The starting design is a nanobody (VHH) modelled against 4a-hydroxytetrahydrobiopterin dehydratase from Planctomycetota. Residues are numbered sequentially along each chain, not by an antibody scheme.

Target: MTERKRCKPCEGGVPKLTPAEAVEQGKETPLWEIDDESLAITRTFKCNRFTDAVELINKIAEIAEDQGHHPDLHLTGYRNLKVLLTTHAISGLSENDFIVAGDIDRVCGS

Starting design: DVQLQASGGGSVQAGGSLRLSCVASQNIFSKYTGGWYRQVPGSQRERVALIGSKFEEYAGSVEGRFTISRDNAKNSIYLQMNNLKPEDSAVYYCRAYNDDDYWGQGTQVTVSS

Folding the sequences together gives this model.
């Protein structure tokens, strides 16, 4: 297992990833969909039960607090969880989005 | 040194059903996201379904027709495919993903009209 990557503060004025860079980064998080403009990545979970969705939200919250980088969480239809990652300071994707996506993927298989 | 073995492919008429199985050589599906993918010659592999301990996900084109399941005691995941259509014809691959990424050898599904 490779060493877990750490998010770094992302200040405004730093360029967002280009579409080509986002695709390259996305190879490490193949379960996440890059949006048409390469400004966000998403993953949607159809959880088994409402409490499973809430539990996954809590696991994601722990990751986000630990990394200092937070996704949008959309729980609808009692068990459909959409997780959206973007870097608001640069209005686009940064390496941090993919780091958090990878951390989420690691907790989801178990 | 994990090996995945997919089986259960075959030929079926449109509207028919098939069940695919994927057996891992080690107990990994309790820790890894399991998945089924398919590939038509000349195209990239496309995701069909994913399964974890708390979720199942499906491609829109198979939603309502296909069901992924897992049996951790047998180190296996399955894909039940109902109401098959000719466009479902492809080589189907199973996958186990975490930090490591394991793929099985494919099993051919052919749906005739």
């Amino acid at each position: 297992m490779t060493e877990r990557k750490r998010c770094k503060p992302c200040e405004g004025g730093v360029p967002k990833l280009t579409p080509a860079e986002a695709v390259e980064q996305g190879k490490e998080t193949p379960l996440w969909e890059i949006d048409d403009e390469s400004l966000a990545i998403t993953r949607t979970f159809k959880c088994n039960r409402f409490t499973d969705a809430v539990e996954l939200i809590n696991k994601i919250a722990e990751i986000a607090e630990d990394q200092g980088h937070h996704p949008d969480l959309h729980l609808t239809g009692y068990r459909n969880l959409k997780v959206l990652l973007t870097t608001h300071a640069i209005s686009g994707l940064s390496e941090n989005d993919f780091i958090v996506a990878g951390d989420i993927d690691r907790v989801c298989g178990s | 040194d994990v090996q995945l073995q997919a089986s259960g492919g075959g030929s079926v008429q449109a509207g028919g059903s098939l069940r695919l199985s994927c057996v891992a050589s080690q107990n990994i599906f309790s820790k890894y996201t399991g998945g089924w993918y398919r590939q038509v010659p000349g195209s990239q592999r496309e995701r069909v379904a994913l399964i974890g301990s708390k979720f199942e996900e499906y491609a829109g084109s198979v939603e309502g027709r296909f069901t992924i399941s897992r049996d951790n005691a047998k180190n296996s995941i399955y894909l039940q495919m109902n109401n098959l259509k000719p466009e479902d014809s492809a080589v189907y691959y199973c996958r186990a993903y975490n930090d490591d990424d394991y793929w099985g050898q494919g099993t051919q599904v052919t749906v005739s009209s």

All structures and changes in binding described here come from computation, not measurement.

The binder's CDR2 lies along a target strand, with backbone hydrogen bonds from binder K54 to target N48 and from binder E56 to target K46. Binder K54 also forms salt bridges with D52 and E55 on a target helix, while binder F55 and E57 rest on target F45. A target loop carrying P30 and L31 meets the binder's T33 in CDR1, R47 in the framework, and R95 and Y97 in CDR3.

Each mutant is built on and compared with the reference, the best design so far, which is initially the starting design.

## Mutant 1: E57Q+N98D

Binder E57 rests against target F45, and N98 in CDR3 only grazes target R106. With E57Q+N98D installed, the nanobody is predicted to be a far inferior binder. The model finds no reliable pose. The pair moves a negative charge from CDR2 to CDR3, but this mutant cannot show which half does the harm.

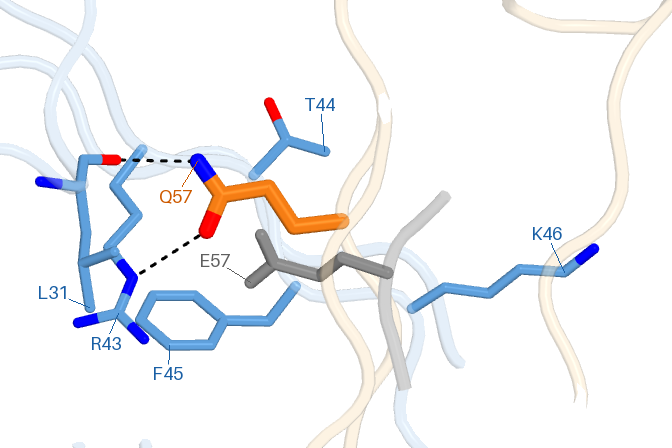
E57Q beside target L31 and R43 to K46, with the old side chain gray, the new one orange and target residues blue. The close-ups each come from a single predicted structure, whose polar contacts are dashed; the discussion ignores those that don't recur across predictions.

## Mutant 2: F55Y+Y97W

Binder F55 lies against target F45 and C108. Binder Y97 contacts target P30, L31 and D105 and hydrogen-bonds to the backbone of E28. Relative to the reference, F55Y+Y97W seems in the model to strongly disfavor complex formation. Its placement is uncertain. Both side chains grow, and tryptophan lacks the tyrosine hydroxyl, so the pair may disturb both patches at once.

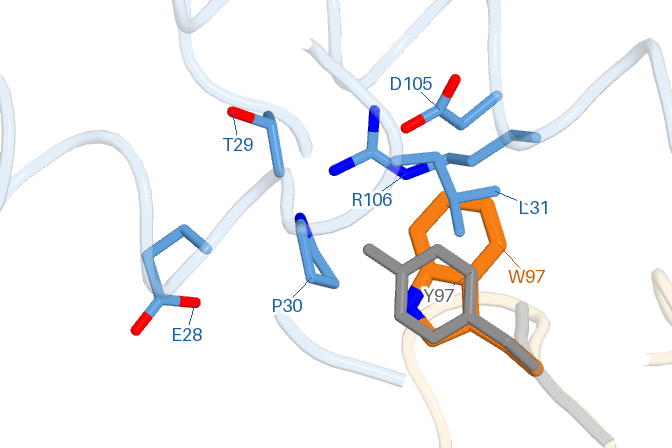
Y97W laid onto the earlier design's pose, near target E28 to L31, D105 and R106.

## Mutant 3: Y97F+N98D

These CDR3 replacements remove the hydroxyl from Y97, which bonds to target E28, and add a charge at N98, on the fringe of target R106. When they enter the reference, predicted binding declines sharply. No dependable complex emerges. Losing the E28 bond may matter in this setting, though neither replacement is isolated.

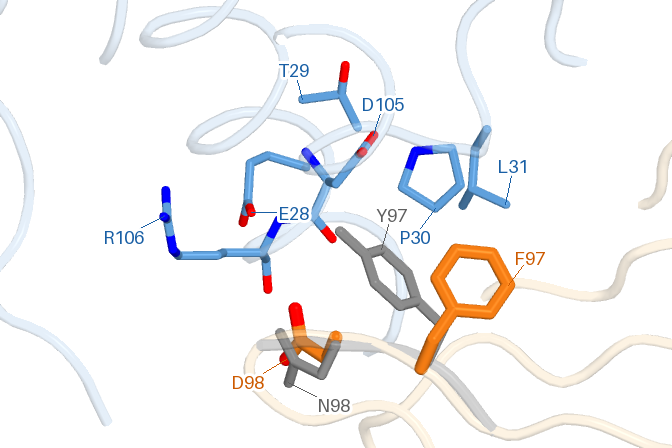
Y97F+N98D overlaid on the earlier pose, with target E28 to L31, D105 and R106.

## Mutant 4: Y97P+D99Y

Binder Y97 covers target P30 and L31, and binder D99 forms a salt bridge with target R106. For Y97P+D99Y, the model expects binding to fall steeply. It cannot settle on a pose. Proline removes the aromatic ring and constrains the backbone, while tyrosine cannot supply the salt bridge, so CDR3 plausibly loses both footholds.

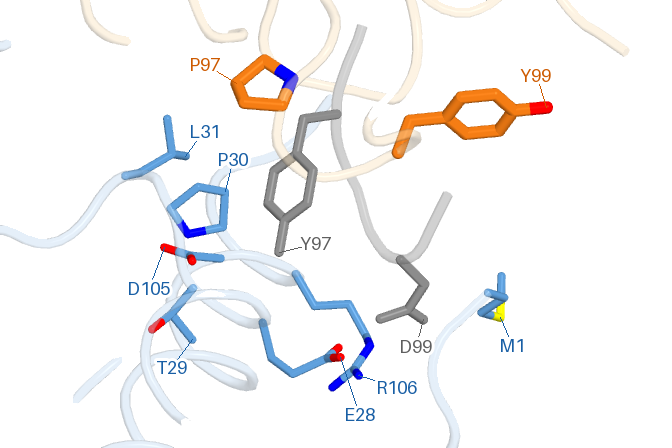
Y97P+D99Y with target M1, E28 to L31, D105 and R106.

## Mutant 5: K54W+F55Y

Binder K54 pairs with the target's acidic D52 and E55, and its neighbor F55 touches target F45 and C108. Carrying K54W+F55Y, the design is expected to prove a much weaker binder. The docking is unreliable. A bulky tryptophan may fit poorly where the strand pairing meets the helix, but its effect cannot be separated from that of F55Y.

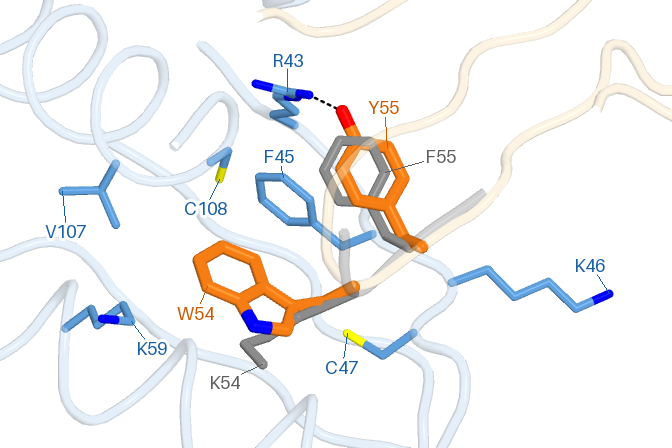
K54W+F55Y among target R43, F45 to C47, K59, V107 and C108.

## Mutant 6: E57D+R95V

Binder E57 leans on target F45, and R95 in CDR3 leans on target P30. Against the reference, E57D+R95V appears to heavily disfavor the modelled complex. No clear binding mode is found. Both replacements shorten a side chain, which may leave each short of its partner.

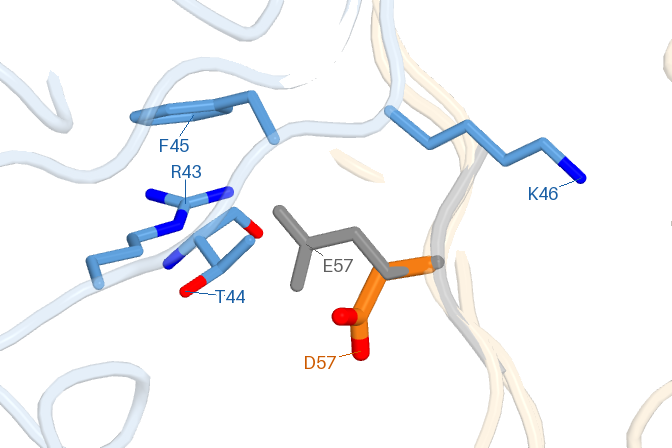
E57D placed on the earlier design's pose, beside target R43 to K46.

## Mutant 7: E57Q

Here binder E57, next to target F45, is replaced alone, losing its charge but keeping its length. With this amide in the reference, computed binding declines severely. The pose is again doubtful. E57Q is therefore sufficient for a loss like that of mutant 1. The starting arrangement may depend on the charge, although the F45 contact does not explain why.

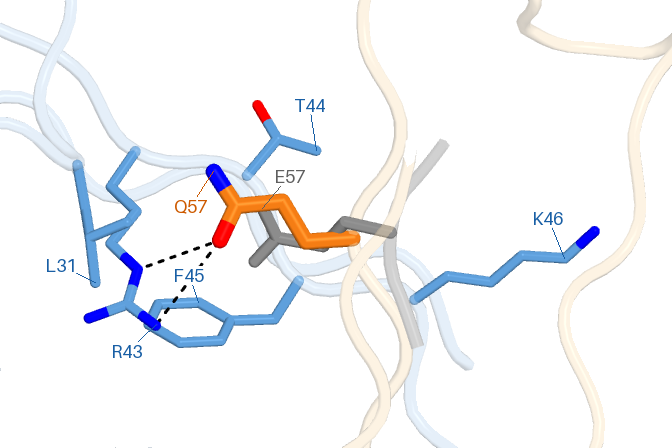
E57Q with target L31 and R43 to K46.

## Mutant 8: N98D

Binder N98, which just brushes target R106, becomes an acid of similar shape. For N98D alone, the model expects binding to fall. It offers no trustworthy pose. An aspartate near an arginine looks attractive, but proximity evidently does not guarantee a useful salt bridge.

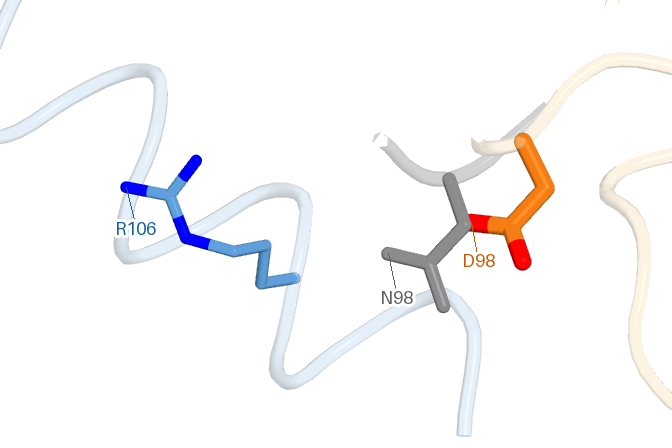
N98D and target R106.

## Mutant 9: E56R+E57F

Binder E56 pairs through its backbone with target K46, and E57 contacts target F45. With E56R+E57F installed, the prediction is an inferior binder. Its position on the target is unresolved. Two negative charges give way to one positive charge beside a strand bearing R43 and K46, so repulsion is a possible cause.

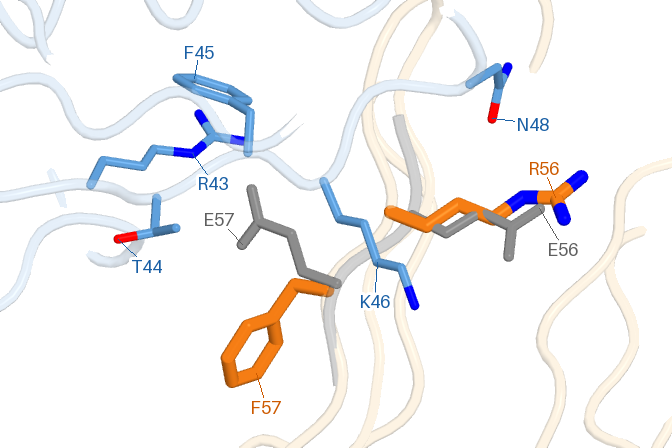
E56R+E57F superimposed on the earlier pose, along target R43 to K46 and N48.

## Mutant 10: L50I+Y97N

Binder L50 in CDR2 lightly touches target L31 and R43, while Y97 lies across target P30 and L31. Compared with the reference, L50I+Y97N is predicted to disfavor complex formation. No convincing pose results. Small, polar asparagine is probably a poor cover for this hydrophobic loop, though L50I may also contribute.

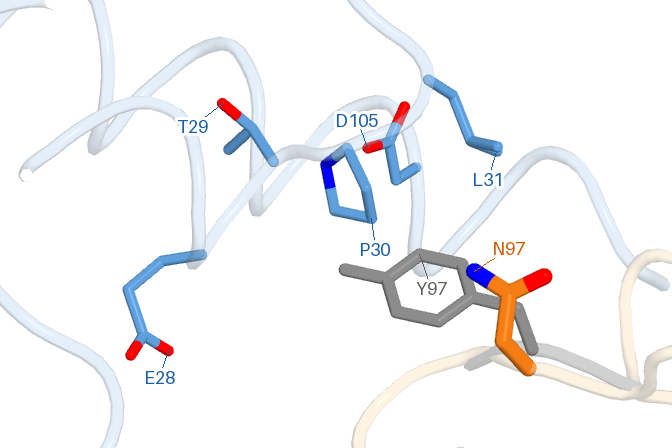
Y97N set onto the earlier pose, near target E28 to L31 and D105.

## Mutant 11: G52E+F55Y

Binder G52 in CDR2 sits at the edge of target C108, which binder F55 contacts along with F45. When G52E+F55Y is introduced, modelled binding declines markedly. The binder has no well-defined placement. Replacing glycine adds bulk and charge and restricts the backbone, any of which could unsettle CDR2.

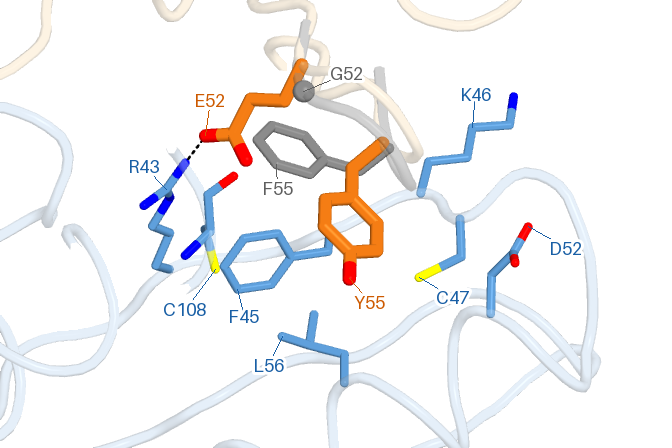
G52E+F55Y near target R43, F45 to C47, D52, L56 and C108.

## Mutant 12: F55I+N98Y

Binder F55 presents its ring to target F45 and C108, and N98 is marginal to target R106. For F55I+N98Y, the model expects a large fall in binding. The resulting complex is too uncertain to read. Branched isoleucine may fail to reproduce the flat aromatic contact, but N98Y could share the blame.

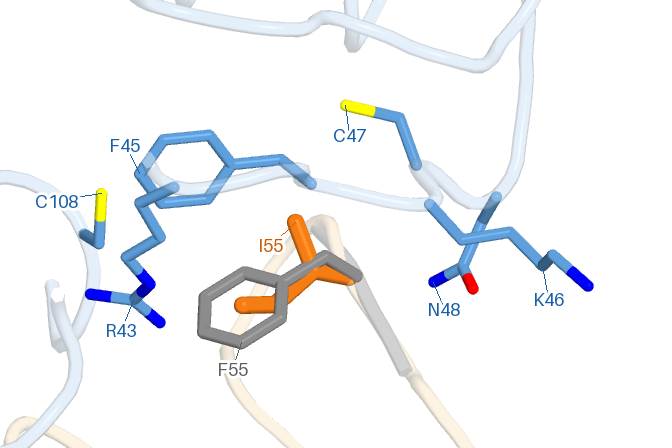
F55I with target R43, F45 to N48 and C108.

## Mutant 13: F55Y+N98D

Binder F55, against target F45 and C108, gains a hydroxyl, and N98, skimming target R106, gains a charge. With F55Y+N98D installed, the nanobody is predicted to be a superior binder, and it becomes the reference.

Binder Y55 packs against target F45 and C47 and hydrogen-bonds to R43, while D98 has no persistent target contact. Elsewhere, binder R47 gains a salt bridge with target E33, and binder E57 gains contact with target R43 and a bond to the T44 backbone. CDR3 loosens: Y97 gives up target E28 and D105, and D99 no longer packs against R106.

The interface seems to shift toward the target strand. Since N98D loses alone and F55Y loses with other partners, the gain is best assigned to the combination. The contacts do not explain what D98 adds.

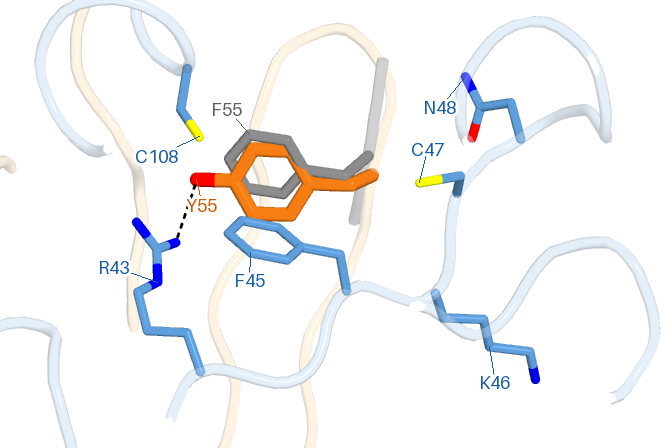
F55Y beside target R43, F45 to N48 and C108.

## Mutant 14: E57Q+Y97F

In the new reference, binder E57 touches target R43 and T44, with a salt bridge to the first and a hydrogen bond to the backbone of the second. Binder Y97 rests on target P30 and L31. Relative to this reference, E57Q+Y97F seems in the model to favor complex formation, and both replacements are carried forward.

Binder Q57 stays against target R43, now hydrogen-bonding to it and to the L31 backbone. Binder F97 keeps the L31 contact, and binder R47 gains packing on L31 and a bond to the P30 backbone.

Both replacements lose in mutants of the starting design, so context appears decisive. With the E28 bond already gone, the hydroxyl at 97 may be dispensable. Glutamine, which both donates and accepts hydrogen bonds, may now be positioned to link the target's strand and loop. Neither earns the credit alone.

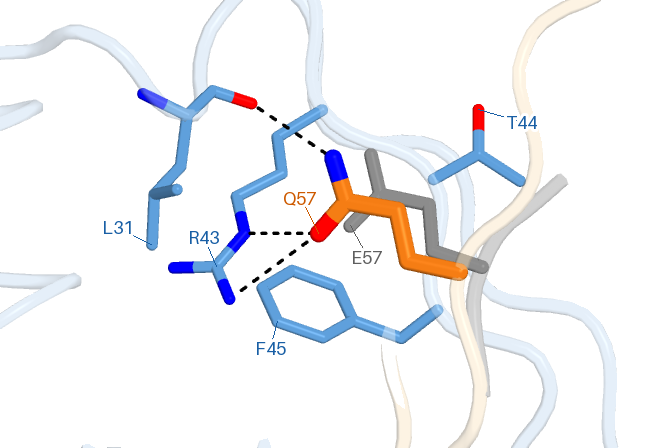
E57Q with target L31 and R43 to F45.

## Mutant 15: T33Q+D98S

In the current reference, binder T33 only skirts target S110, while D98 now hydrogen-bonds to it. When T33Q+D98S is introduced, predicted binding declines, and the reference stands.

Binder Q33 reaches target G109, and binder S53 bonds to the S110 backbone, but S98 holds no stable contact. These gains at the target's C-terminus may not repay the loss of the aspartate, or the longer Q33 may itself be unfavorable.

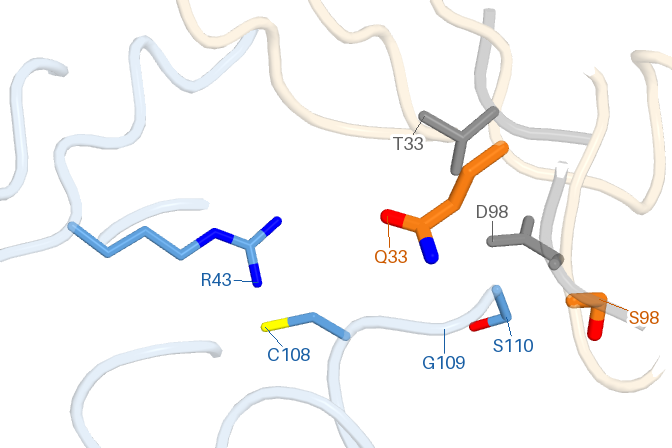
T33Q+D98S near target R43 and C108 to S110.

## Mutant 16: S53Y+K54L

Binder S53 and K54 both hydrogen-bond to target N48 through their backbones. K54 also lies against target D52 and forms a salt bridge with target E55. For S53Y+K54L, the model expects binding to hold about level, so the reference is kept.

Binder Y53 makes only glancing contact with N48. Binder L54 retains the backbone bond and packs against target D52 and E55. This suggests that backbone pairing and packing can suffice at 54 without the charge, unless Y53 masks a loss.

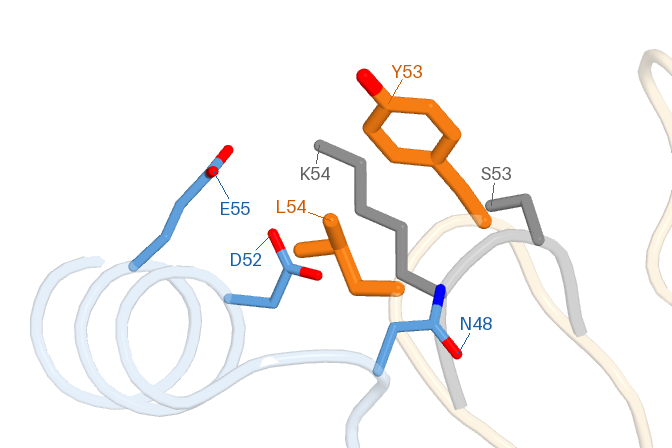
S53Y+K54L with target N48, D52 and E55.

## Mutant 17: Y55W

Binder Y55 sits against target F45 and C47 and hydrogen-bonds to R43. With Y55W installed, the design is expected to prove a superior binder, and it becomes the reference.

Binder W55 keeps the F45 and C47 packing and trades the R43 bond for one to the backbone of target C108. The indole probably suits this site because it offers a broad hydrophobic face and an NH that can donate to a backbone carbonyl. As the only replacement here, it accounts for the gain.

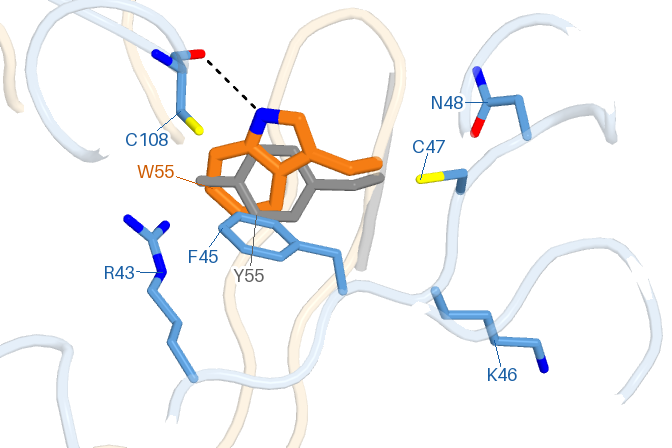
Y55W among target R43, F45 to N48 and C108.

## What the target favors

The best design is mutant 17, which carries F55W+E57Q+Y97F+N98D relative to the start. It is predicted to bind far better than the starting design, and its interface is modelled with confidence.

Final design: DVQLQASGGGSVQAGGSLRLSCVASQNIFSKYTGGWYRQVPGSQRERVALIGSKWEQYAGSVEGRFTISRDNAKNSIYLQMNNLKPEDSAVYYCRAFDDDDYWGQGTQVTVSS

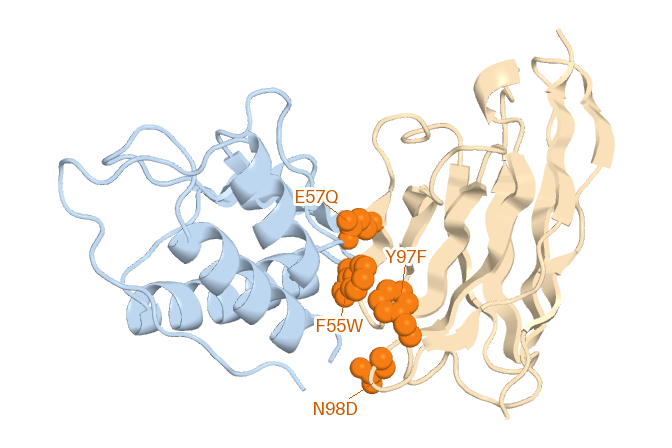
The whole final complex, with the target pale blue, the binder pale orange and side chains that differ from the start as orange spheres.

The predictions favor a CDR2 paired with the target strand, through backbone bonds from binder 53 and 54 to target N48 and from binder 56 to target K46. Binder 55 is best as an aromatic against target F45 and C47, ideally tryptophan, which also bonds to C108. At binder 54, lysine complements the acidic helix, and leucine is tolerated alongside Y53.

The other anchor is target L31, surrounded by binder R47, L50 and F97, with R47 and Q57 bonding to the loop's backbone. Glutamine at 57 also engages target R43, but is favored only together with F97, after the changes at 55 and 98. Aspartate at 98 is worth keeping in this combination, although its role is unclear.

The predictions discourage non-aromatic residues at binder 55 and 97, tryptophan at 54 or 97, glutamate at 52, shorter side chains at 57 and 95, and a more positive 56–57 segment. All these warnings come from paired replacements in the starting design, so they are provisional: on this target, a replacement that loses in one background can be part of a predicted gain in another.